A methionine on one strand of the target, a MORN repeat variant from Saccharopolyspora, offered an exposed nonpolar side chain amid a run of acidic residues. From there the binding site extended across a sheet bearing aromatic and charged side chains.

The target sequence was: MNEIRVDEDDTEMDETGRVFYQDEPFTGVTVEKARDGSVVSTYSYFAGYPDGPFKEWRSNDQPREEGTMRDGRPVGILREWHPHGQLATETEFDDHGSLIRKNSWTEDGTPD

The starting design, a 74-residue minibinder, was: SLTPRQRLMIKKKDFFQKLVLVKGYLENVDSKDLAKQLEDIIEAYKANSEDEKKVQEAVDKLEELKAKVMKAMN

Predicted structure:
Amino acid sequence: MNEIRVDEDDTEMDETGRVFYQDEPFTGVTVEKARDGSVVSTYSYFAGYPDGPFKEWRSNDQPREEGTMRDGRPVGILREWHPHGQLATETEFDDHGSLIRKNSWTEDGTPD
Amino acid sequence: SLTPRQRLMIKKKDFFQKLVLVKGYLENVDSKDLAKQLEDIIEAYKANSEDEKKVQEAVDKLEELKAKVMKAMN
Repeated sequence: MNEIRVDEDDTEMDETGRVFYQDEPFTGVTVEKARDGSVVSTYSYFAGYPDGPFKEWRSNDQPREEGTMRDGRPVGILREWHPHGQLATETEFDDHGSLIRKNSWTEDGTPD
Repeated sequence: SLTPRQRLMIKKKDFFQKLVLVKGYLENVDSKDLAKQLEDIIEAYKANSEDEKKVQEAVDKLEELKAKVMKAMN
């Protein structure tokens, strides 16, 4: 996969949510930075729509959520974390976006 | 610092990024009620998409719906 990384602030979005860079549908990765320069999200796009890996962080490098999108559907393993860093959910999808399994944990790490 | 327009655009992107994810989760749930809740959120977004506070409210409701959909997935 060819990856071009651009600042999210340099992209535009139309009313359908399609993302453009320099007036063309964007294929690549957007990087969102907080005021202090830290990265708070990366999102992959193909032809202006979410496709590929994505990751979001809370402030100070703690992960918030990560996963992979394909053809408008989640695929593989998607993860979400509680604010203090404990894994909150881990959800696995097959290549067609169908659920395989789901696990969740409380803030103290106890299985839900 | 961000302008009002930049803040709004960030919230719109947040909405669509989460919308795609919730739609994907919802395909794994056979619930007309949850599907209707999503339609209502999308309609409210479209009616208010230039109002930063209303767009943030739509994002928040989408996060709440995501949690409901995840509980309903089996």

Helix 1 of the binder lay across the site, from that methionine, target M13, to the loop around target L99, while helix 3 and the tail after it reached target E65, E80, F93 and K102. Each design was made from, and compared with, the best so far, called the reference. All structures and outcomes came from computational prediction, and none was confirmed by experiment.

## Design 1: M9W

The edit M9W, in helix 1, gave a far poorer predicted binder. Binder M9 had rested against target M13, whereas the tryptophan lay against target E12 instead. A flexible methionine can mould itself to a nonpolar neighbour, and the rigid indole probably could not fit the same space.

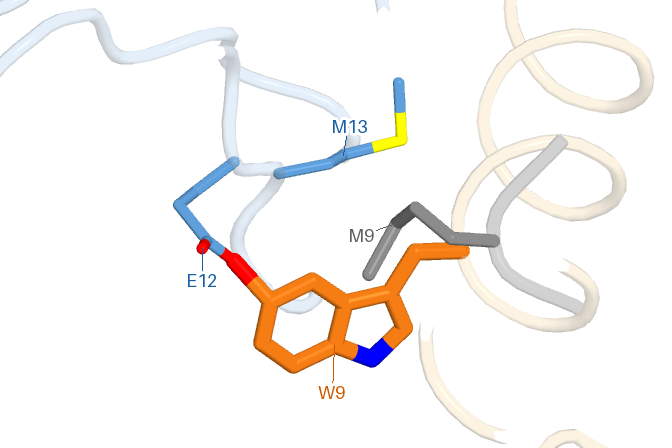
M9W is shown with target E12 and M13, the old side chain in gray, the new one in orange and the target's residues in blue. The close-ups each come from a single predicted structure, whose polar contacts are dashed; the text counts only contacts that most of the models share.

## Design 2: L21F

With L21F, further along helix 1, predicted binding was much poorer. The leucine had only grazed target E65, M69, P74 and L78. The phenylalanine pressed against target Y43, F54 and M69, and binder M70 lost its contact with target T89. Closer packing at one position was therefore no guarantee of improvement; the ring may have disturbed the seating of the helices.

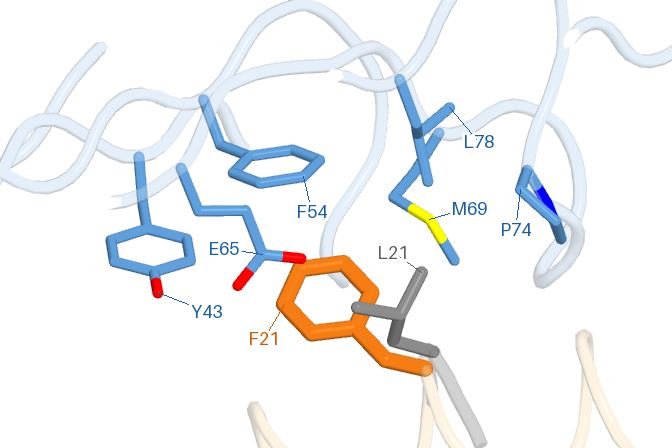
L21F is shown among target Y43, F54, E65, M69, P74 and L78.

## Design 3: V20Q

V20Q, in helix 1, produced a better predicted binder, which became the reference. The valine had touched target M69 and G72, while the glutamine kept M69 and met target P50 in place of G72. No new hydrogen bond appeared, so the benefit plausibly came from longer reach, or from removing a β-branched residue from a helix.

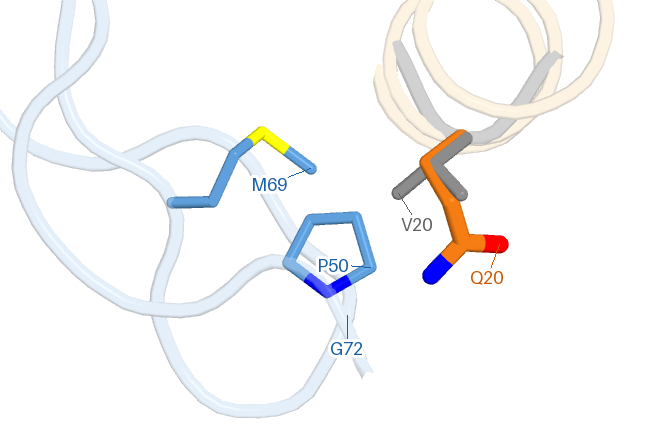
V20Q is shown beside target P50, M69 and G72.

## Design 4: A72Q and M73E

Combining A72Q, at the end of helix 3, with M73E, in the tail, made a far poorer predicted binder. Binder M73 had lain against target F93 and formed a backbone hydrogen bond to target K102; the glutamate scarcely reached K102. Binder Q72 now made a backbone bond to that lysine, but binder K12 and Y25 lost contact with target M13 and P74 respectively, and binder K18 approached the like-charged target R64. Loss of a nonpolar anchor was a plausible cause, although neither edit was tested alone.

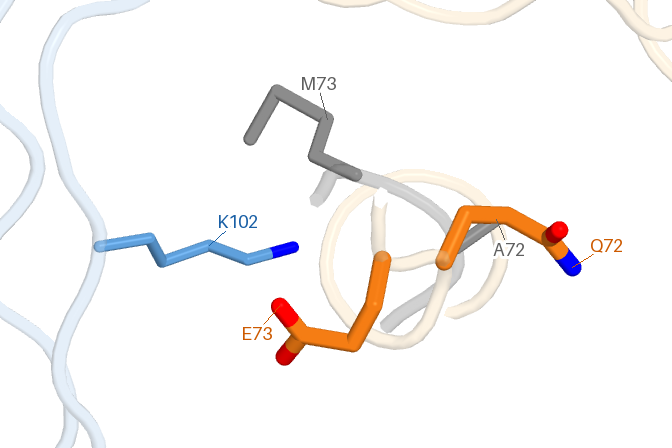
M73E and A72Q are shown near target K102, with the old binder laid onto the new pose.

## Design 5: Q20L and K66R

Q20L and K66R together left predicted binding essentially unchanged, and neither was kept. Leucine covered target P50 and M69 as glutamine had, suggesting that the amide was dispensable. On helix 3, arginine preserved the lysine's salt bridges to target E65 and E80.

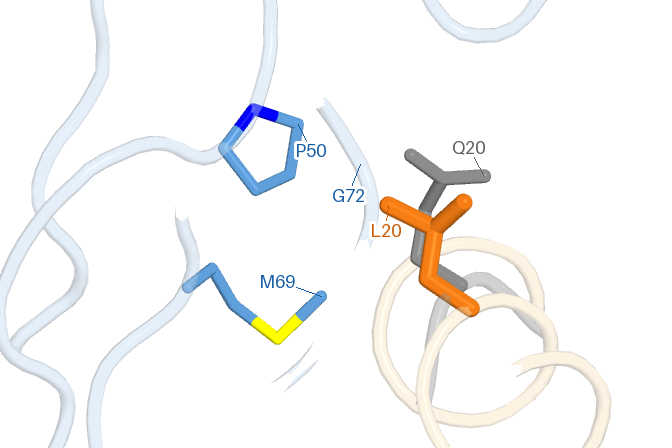
Q20L is shown with target P50, M69 and G72.

## Design 6: D14K and Q17R

The helix 1 pair D14K and Q17R yielded a better predicted binder, and both edits were carried forward. Binder D14 had sat near the like charge of target E56, whereas the lysine had no steady partner. Binder R17 retained the glutamine's packing against target Y43 and hydrogen bond to target Y45, adding a salt bridge to target E8. Relief of repulsion and the new ion pair would both suit this acidic surface, but their shares could not be separated.

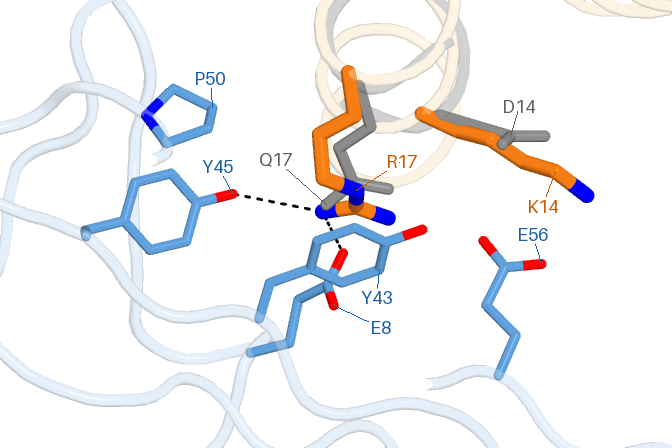
Q17R and D14K are shown with target E8, Y43, Y45 and E56.

## Design 7: R17K and G24Y

The design carrying R17K and G24Y was neither a better nor a poorer predicted binder, so the reference stood. Binder K17 paired with target E8 and E32 and stayed against target Y43, but gave up the hydrogen bond to target Y45. The tyrosine lay against target R73 and P74, where glycine had made little contact. These gains and losses may have offset one another.

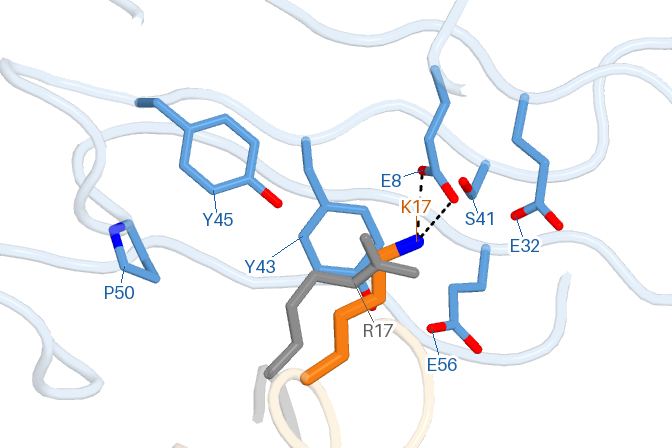
R17K is shown with target E8, E32, Y43 and Y45.

## Design 8: R5K and Y25F

R5K with Y25F, both in helix 1, gave a comparable predicted binder and was not retained. The salt bridge from binder R5 to target E12 disappeared, while phenylalanine kept the tyrosine's contacts with target P74, L78 and F93. Neither that bridge nor the tyrosine hydroxyl appeared essential.

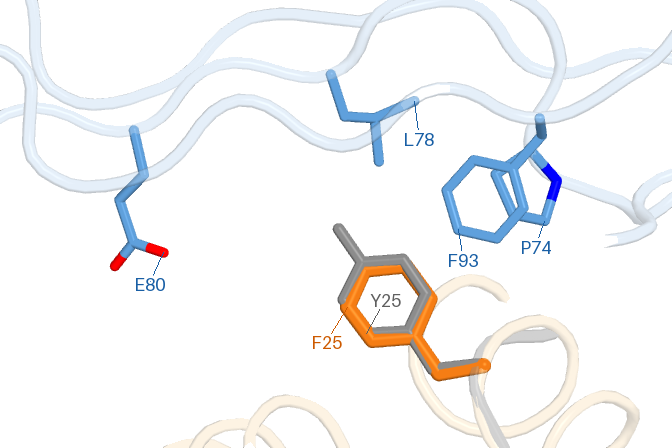
Y25F is shown against target P74, L78, E80 and F93.

## Design 9: K12V and K18Y

A poorer predicted binder resulted from K12V and K18Y in helix 1. Binder K18 had formed salt bridges with target E56 and E65, which the neutral tyrosine could not replace, and the valine largely lost the contact that binder K12 had made with target M13. Removing a positive charge from between the glutamates seemed the likelier cause, though the edits were not separated.

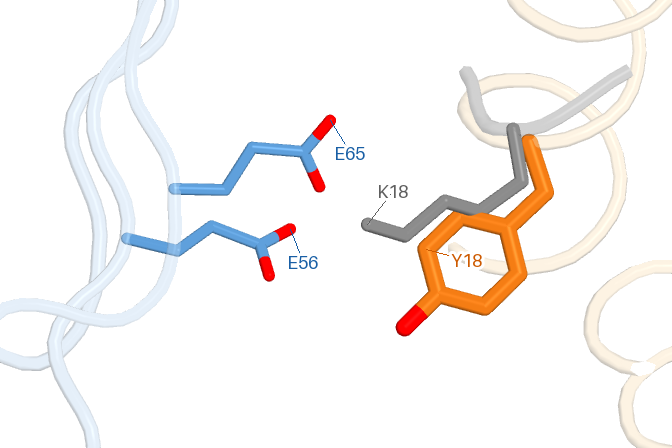
K18Y is shown beside target E56 and E65.

## Design 10: I10R and Y25L

Introducing I10R and Y25L into helix 1 made a better predicted binder, and this became the reference. The isoleucine had hardly reached the target, but the arginine formed salt bridges with target D9 and E32 and a hydrogen bond to the backbone of target K33. The smaller L25 kept only target F93 of the tyrosine's partners, while binder M70 shifted onto target L78 and binder M73 gained target L99. Charge pairing, rearranged nonpolar packing or both could have accounted for the gain.

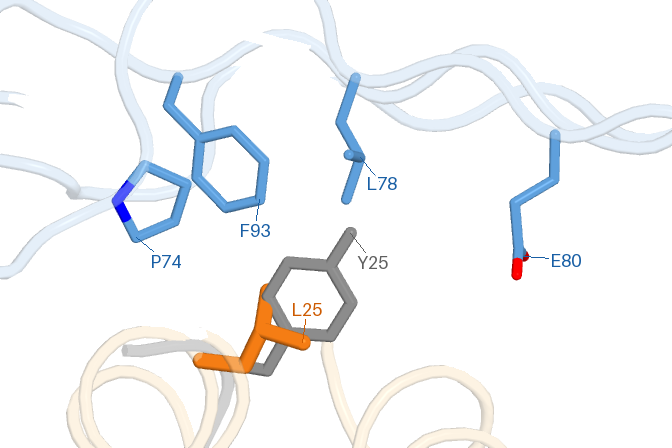
Y25L is shown with target P74, L78, E80 and F93.

## Design 11: L2R

L2R, in the binder's N-terminal loop, made no appreciable difference to predicted binding and was set aside. The leucine had merely brushed target D9; the arginine paired with it and hydrogen-bonded to the backbone of target K33. Binder R10 already engaged both partners, perhaps leaving little to gain.

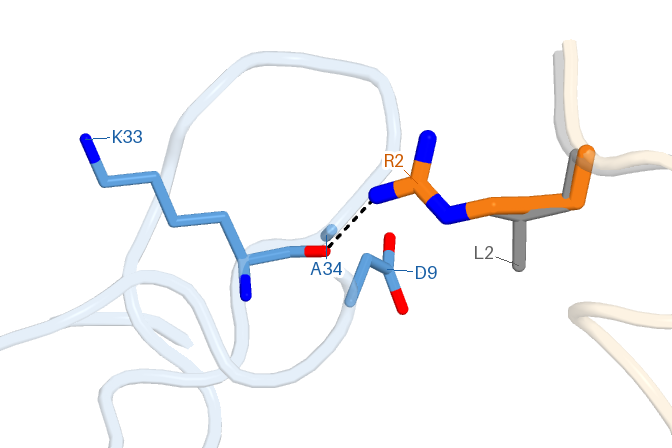
L2R is shown near target D9, K33 and A34.

## Design 12: F16Y

After F16Y, in helix 1, predicted binding stayed level, and the reference was kept. Both rings rested on target M13, T16 and G17, and the tyrosine added a hydrogen bond to the backbone of target E15. Such a bond can contribute little when it only replaces one to water.

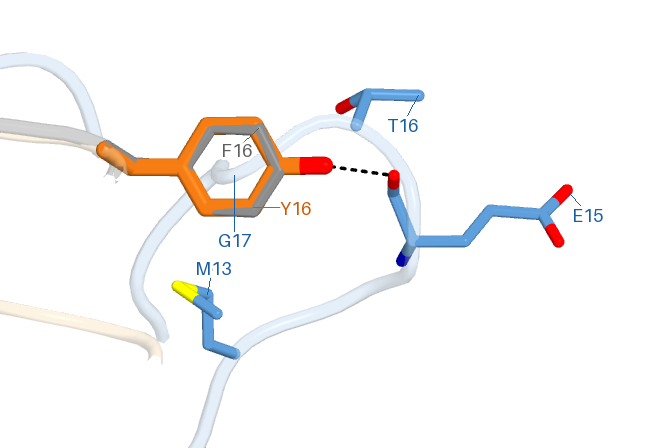
F16Y is shown with target M13, E15, T16 and G17.

## Design 13: R5N and Q20L

The edits R5N and Q20L gave a similar predicted binder and were not carried forward. Asparagine lost the salt bridge to target E12, and leucine matched glutamine's contacts with target P50, M69 and G72. As in designs 5 and 8, binder position 5 seemed tolerant, and reach seemed to matter more than polarity at position 20.

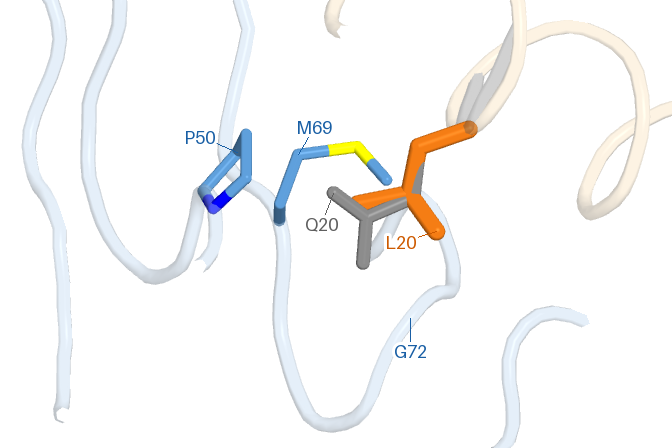
Q20L is shown beside target P50, M69 and G72.

## Design 14: K13H and K18R

Predicted binding was about the same with K13H and K18R, leaving the reference in place. The histidine kept the packing against target E8 and M13 and a hydrogen bond to target T11, trading the lysine's bonds to the target backbone for contact with target V19. Binder R18 paired with target E65 but no longer E56. Unlike the tyrosine of design 9, it preserved a positive charge, which may have sufficed.

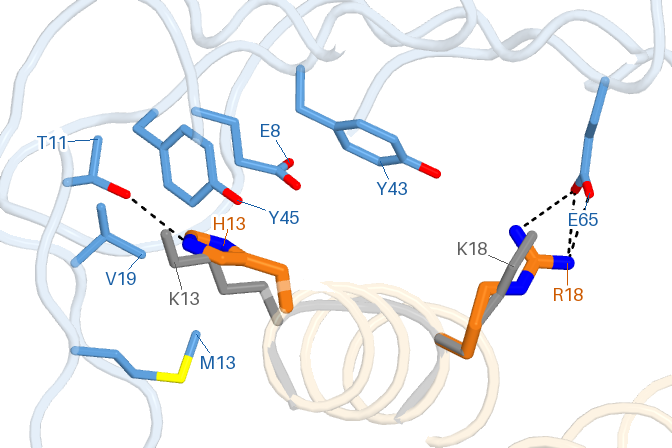
K13H and K18R are shown with target E8, T11, M13, V19 and E65.

## Design 15: K12A and E27V

K12A and E27V produced an equivalent predicted binder, and neither was adopted. Alanine made only slight contact with target M13, and valine lost the glutamate's salt bridge and packing with target R73. That binder K12 could be shortened here supported the inference that K18Y had been the costly edit in design 9.

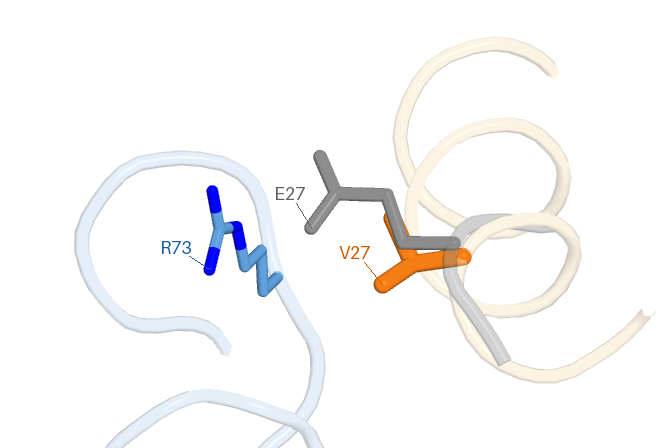
E27V is shown beside target R73.

## Design 16: R10Y and L25F

R10Y together with L25F gave a poorer predicted binder. The tyrosine touched and hydrogen-bonded to target E32, but lacked the arginine's salt bridges and its bond to the backbone of target K33. The phenylalanine regained target P74 and L78, while binder Q20 lost target M69 and G72. Since this design both removed the charge and restored a ring, it did not resolve which edit had mattered in design 10.

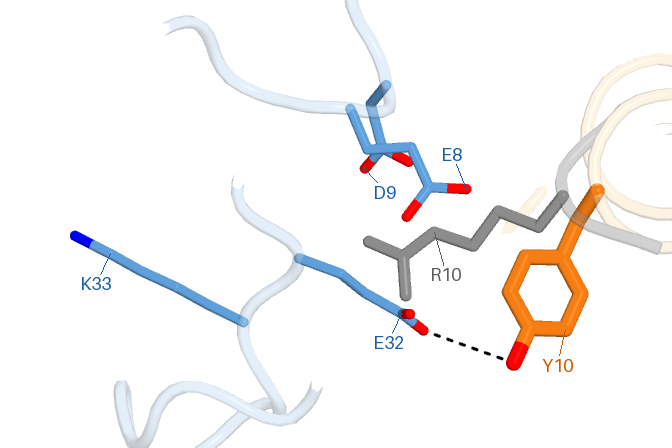
R10Y is shown with target E8, D9, E32 and K33.

## Design 17: F16N and N74V

With F16N and the C-terminal edit N74V, predicted binding hardly moved, and the reference remained. Binder N16 still touched target M13 and G17, losing T16 but bonding to the G17 backbone. Either residue at binder position 74 only skimmed target L99. An aromatic ring thus appeared unnecessary at binder position 16.

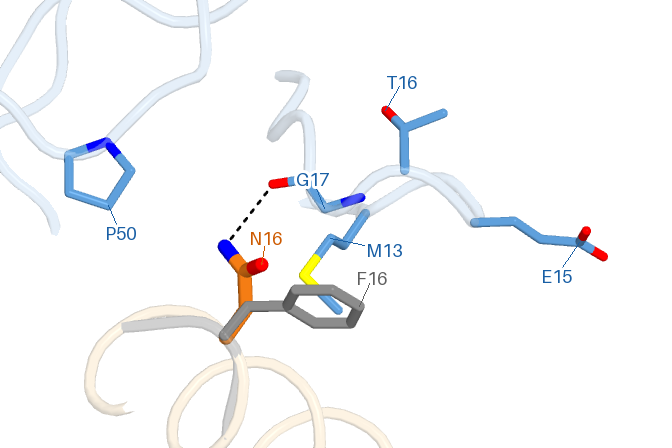
F16N is shown with target M13, T16 and G17.

## Design 18: R17V and K71D

R17V and the helix 3 edit K71D left the design on a par with the reference as a predicted binder, and were not kept. Valine stayed against target Y43 but lost the polar links to target E8 and Y45. Binder K14 now paired with target E32 and E56, possibly compensating. Binder position 71 had little contact with target K102 before or after.

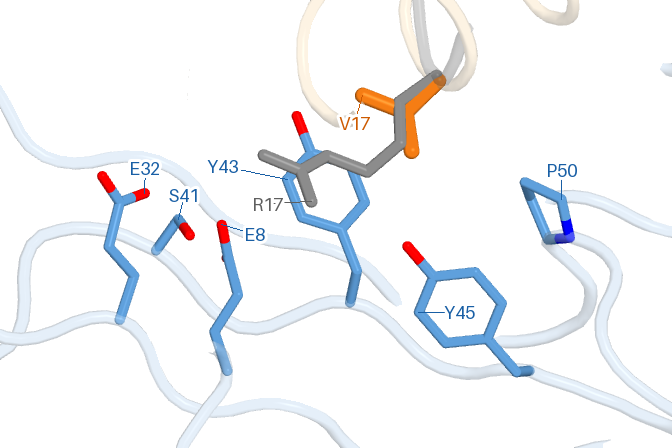
R17V is shown with target E8, E32, Y43 and Y45.

## Design 19: K12M

K12M, in helix 1, gave neither a better nor a poorer predicted binder and was not adopted. Methionine lay against target M13 just as lysine had, suggesting that the contact used the lysine's hydrocarbon stem and did not need its charge.

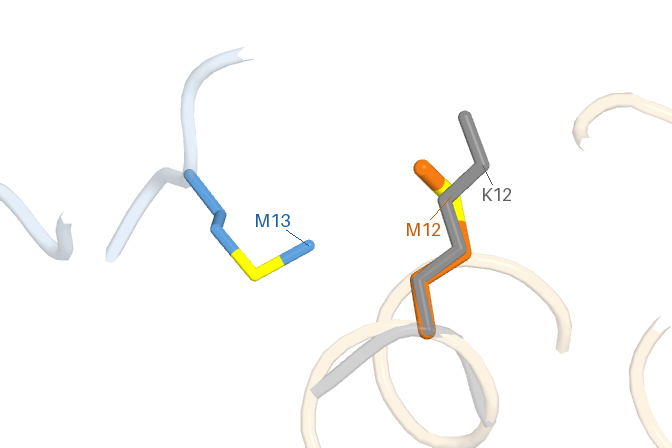
K12M is shown against target M13.

## What the predictions favored

The best design overall was design 10, a far better predicted binder than the start. It carried I10R, D14K, Q17R, V20Q and Y25L.

Its sequence was: SLTPRQRLMRKKKKFFRKLQLVKGLLENVDSKDLAKQLEDIIEAYKANSEDEKKVQEAVDKLEELKAKVMKAMN

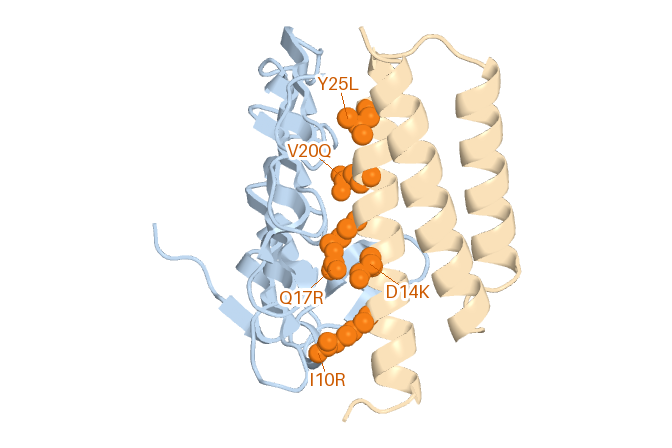
The whole final complex is shown with the target in pale blue, the binder in pale orange and the side chains that differ from the start as orange spheres.

Helix 1 carried most of the modelled interface, and the predictions favored positive charge where it faced the target's acidic residues. That meant arginine at binder position 10 for target D9 and E32, lysine or arginine at 18 for target E65, and basic residues at 14 and 17, although valine was tolerated at 17 alongside binder K14. Most of these preferences rested on paired edits.

For packing, the predictions favored moderately sized side chains: methionine at binder position 9 against target M13, glutamine or leucine at 20 towards target P50 and M69, leucine at 21, and leucine at 25 with methionine at 73 against target F93. Binder position 66 accepted either lysine or arginine opposite target E65 and E80, while binder N28 and M70 made contacts that were never tested by an edit. Binder positions 2, 5, 12, 16 and 27 tolerated change. The changes to avoid were bulky aromatic rings at binder positions 9 and 21 and, less certainly, tyrosine in place of the charges at 10 and 18 or an acid in place of the methionine at 73.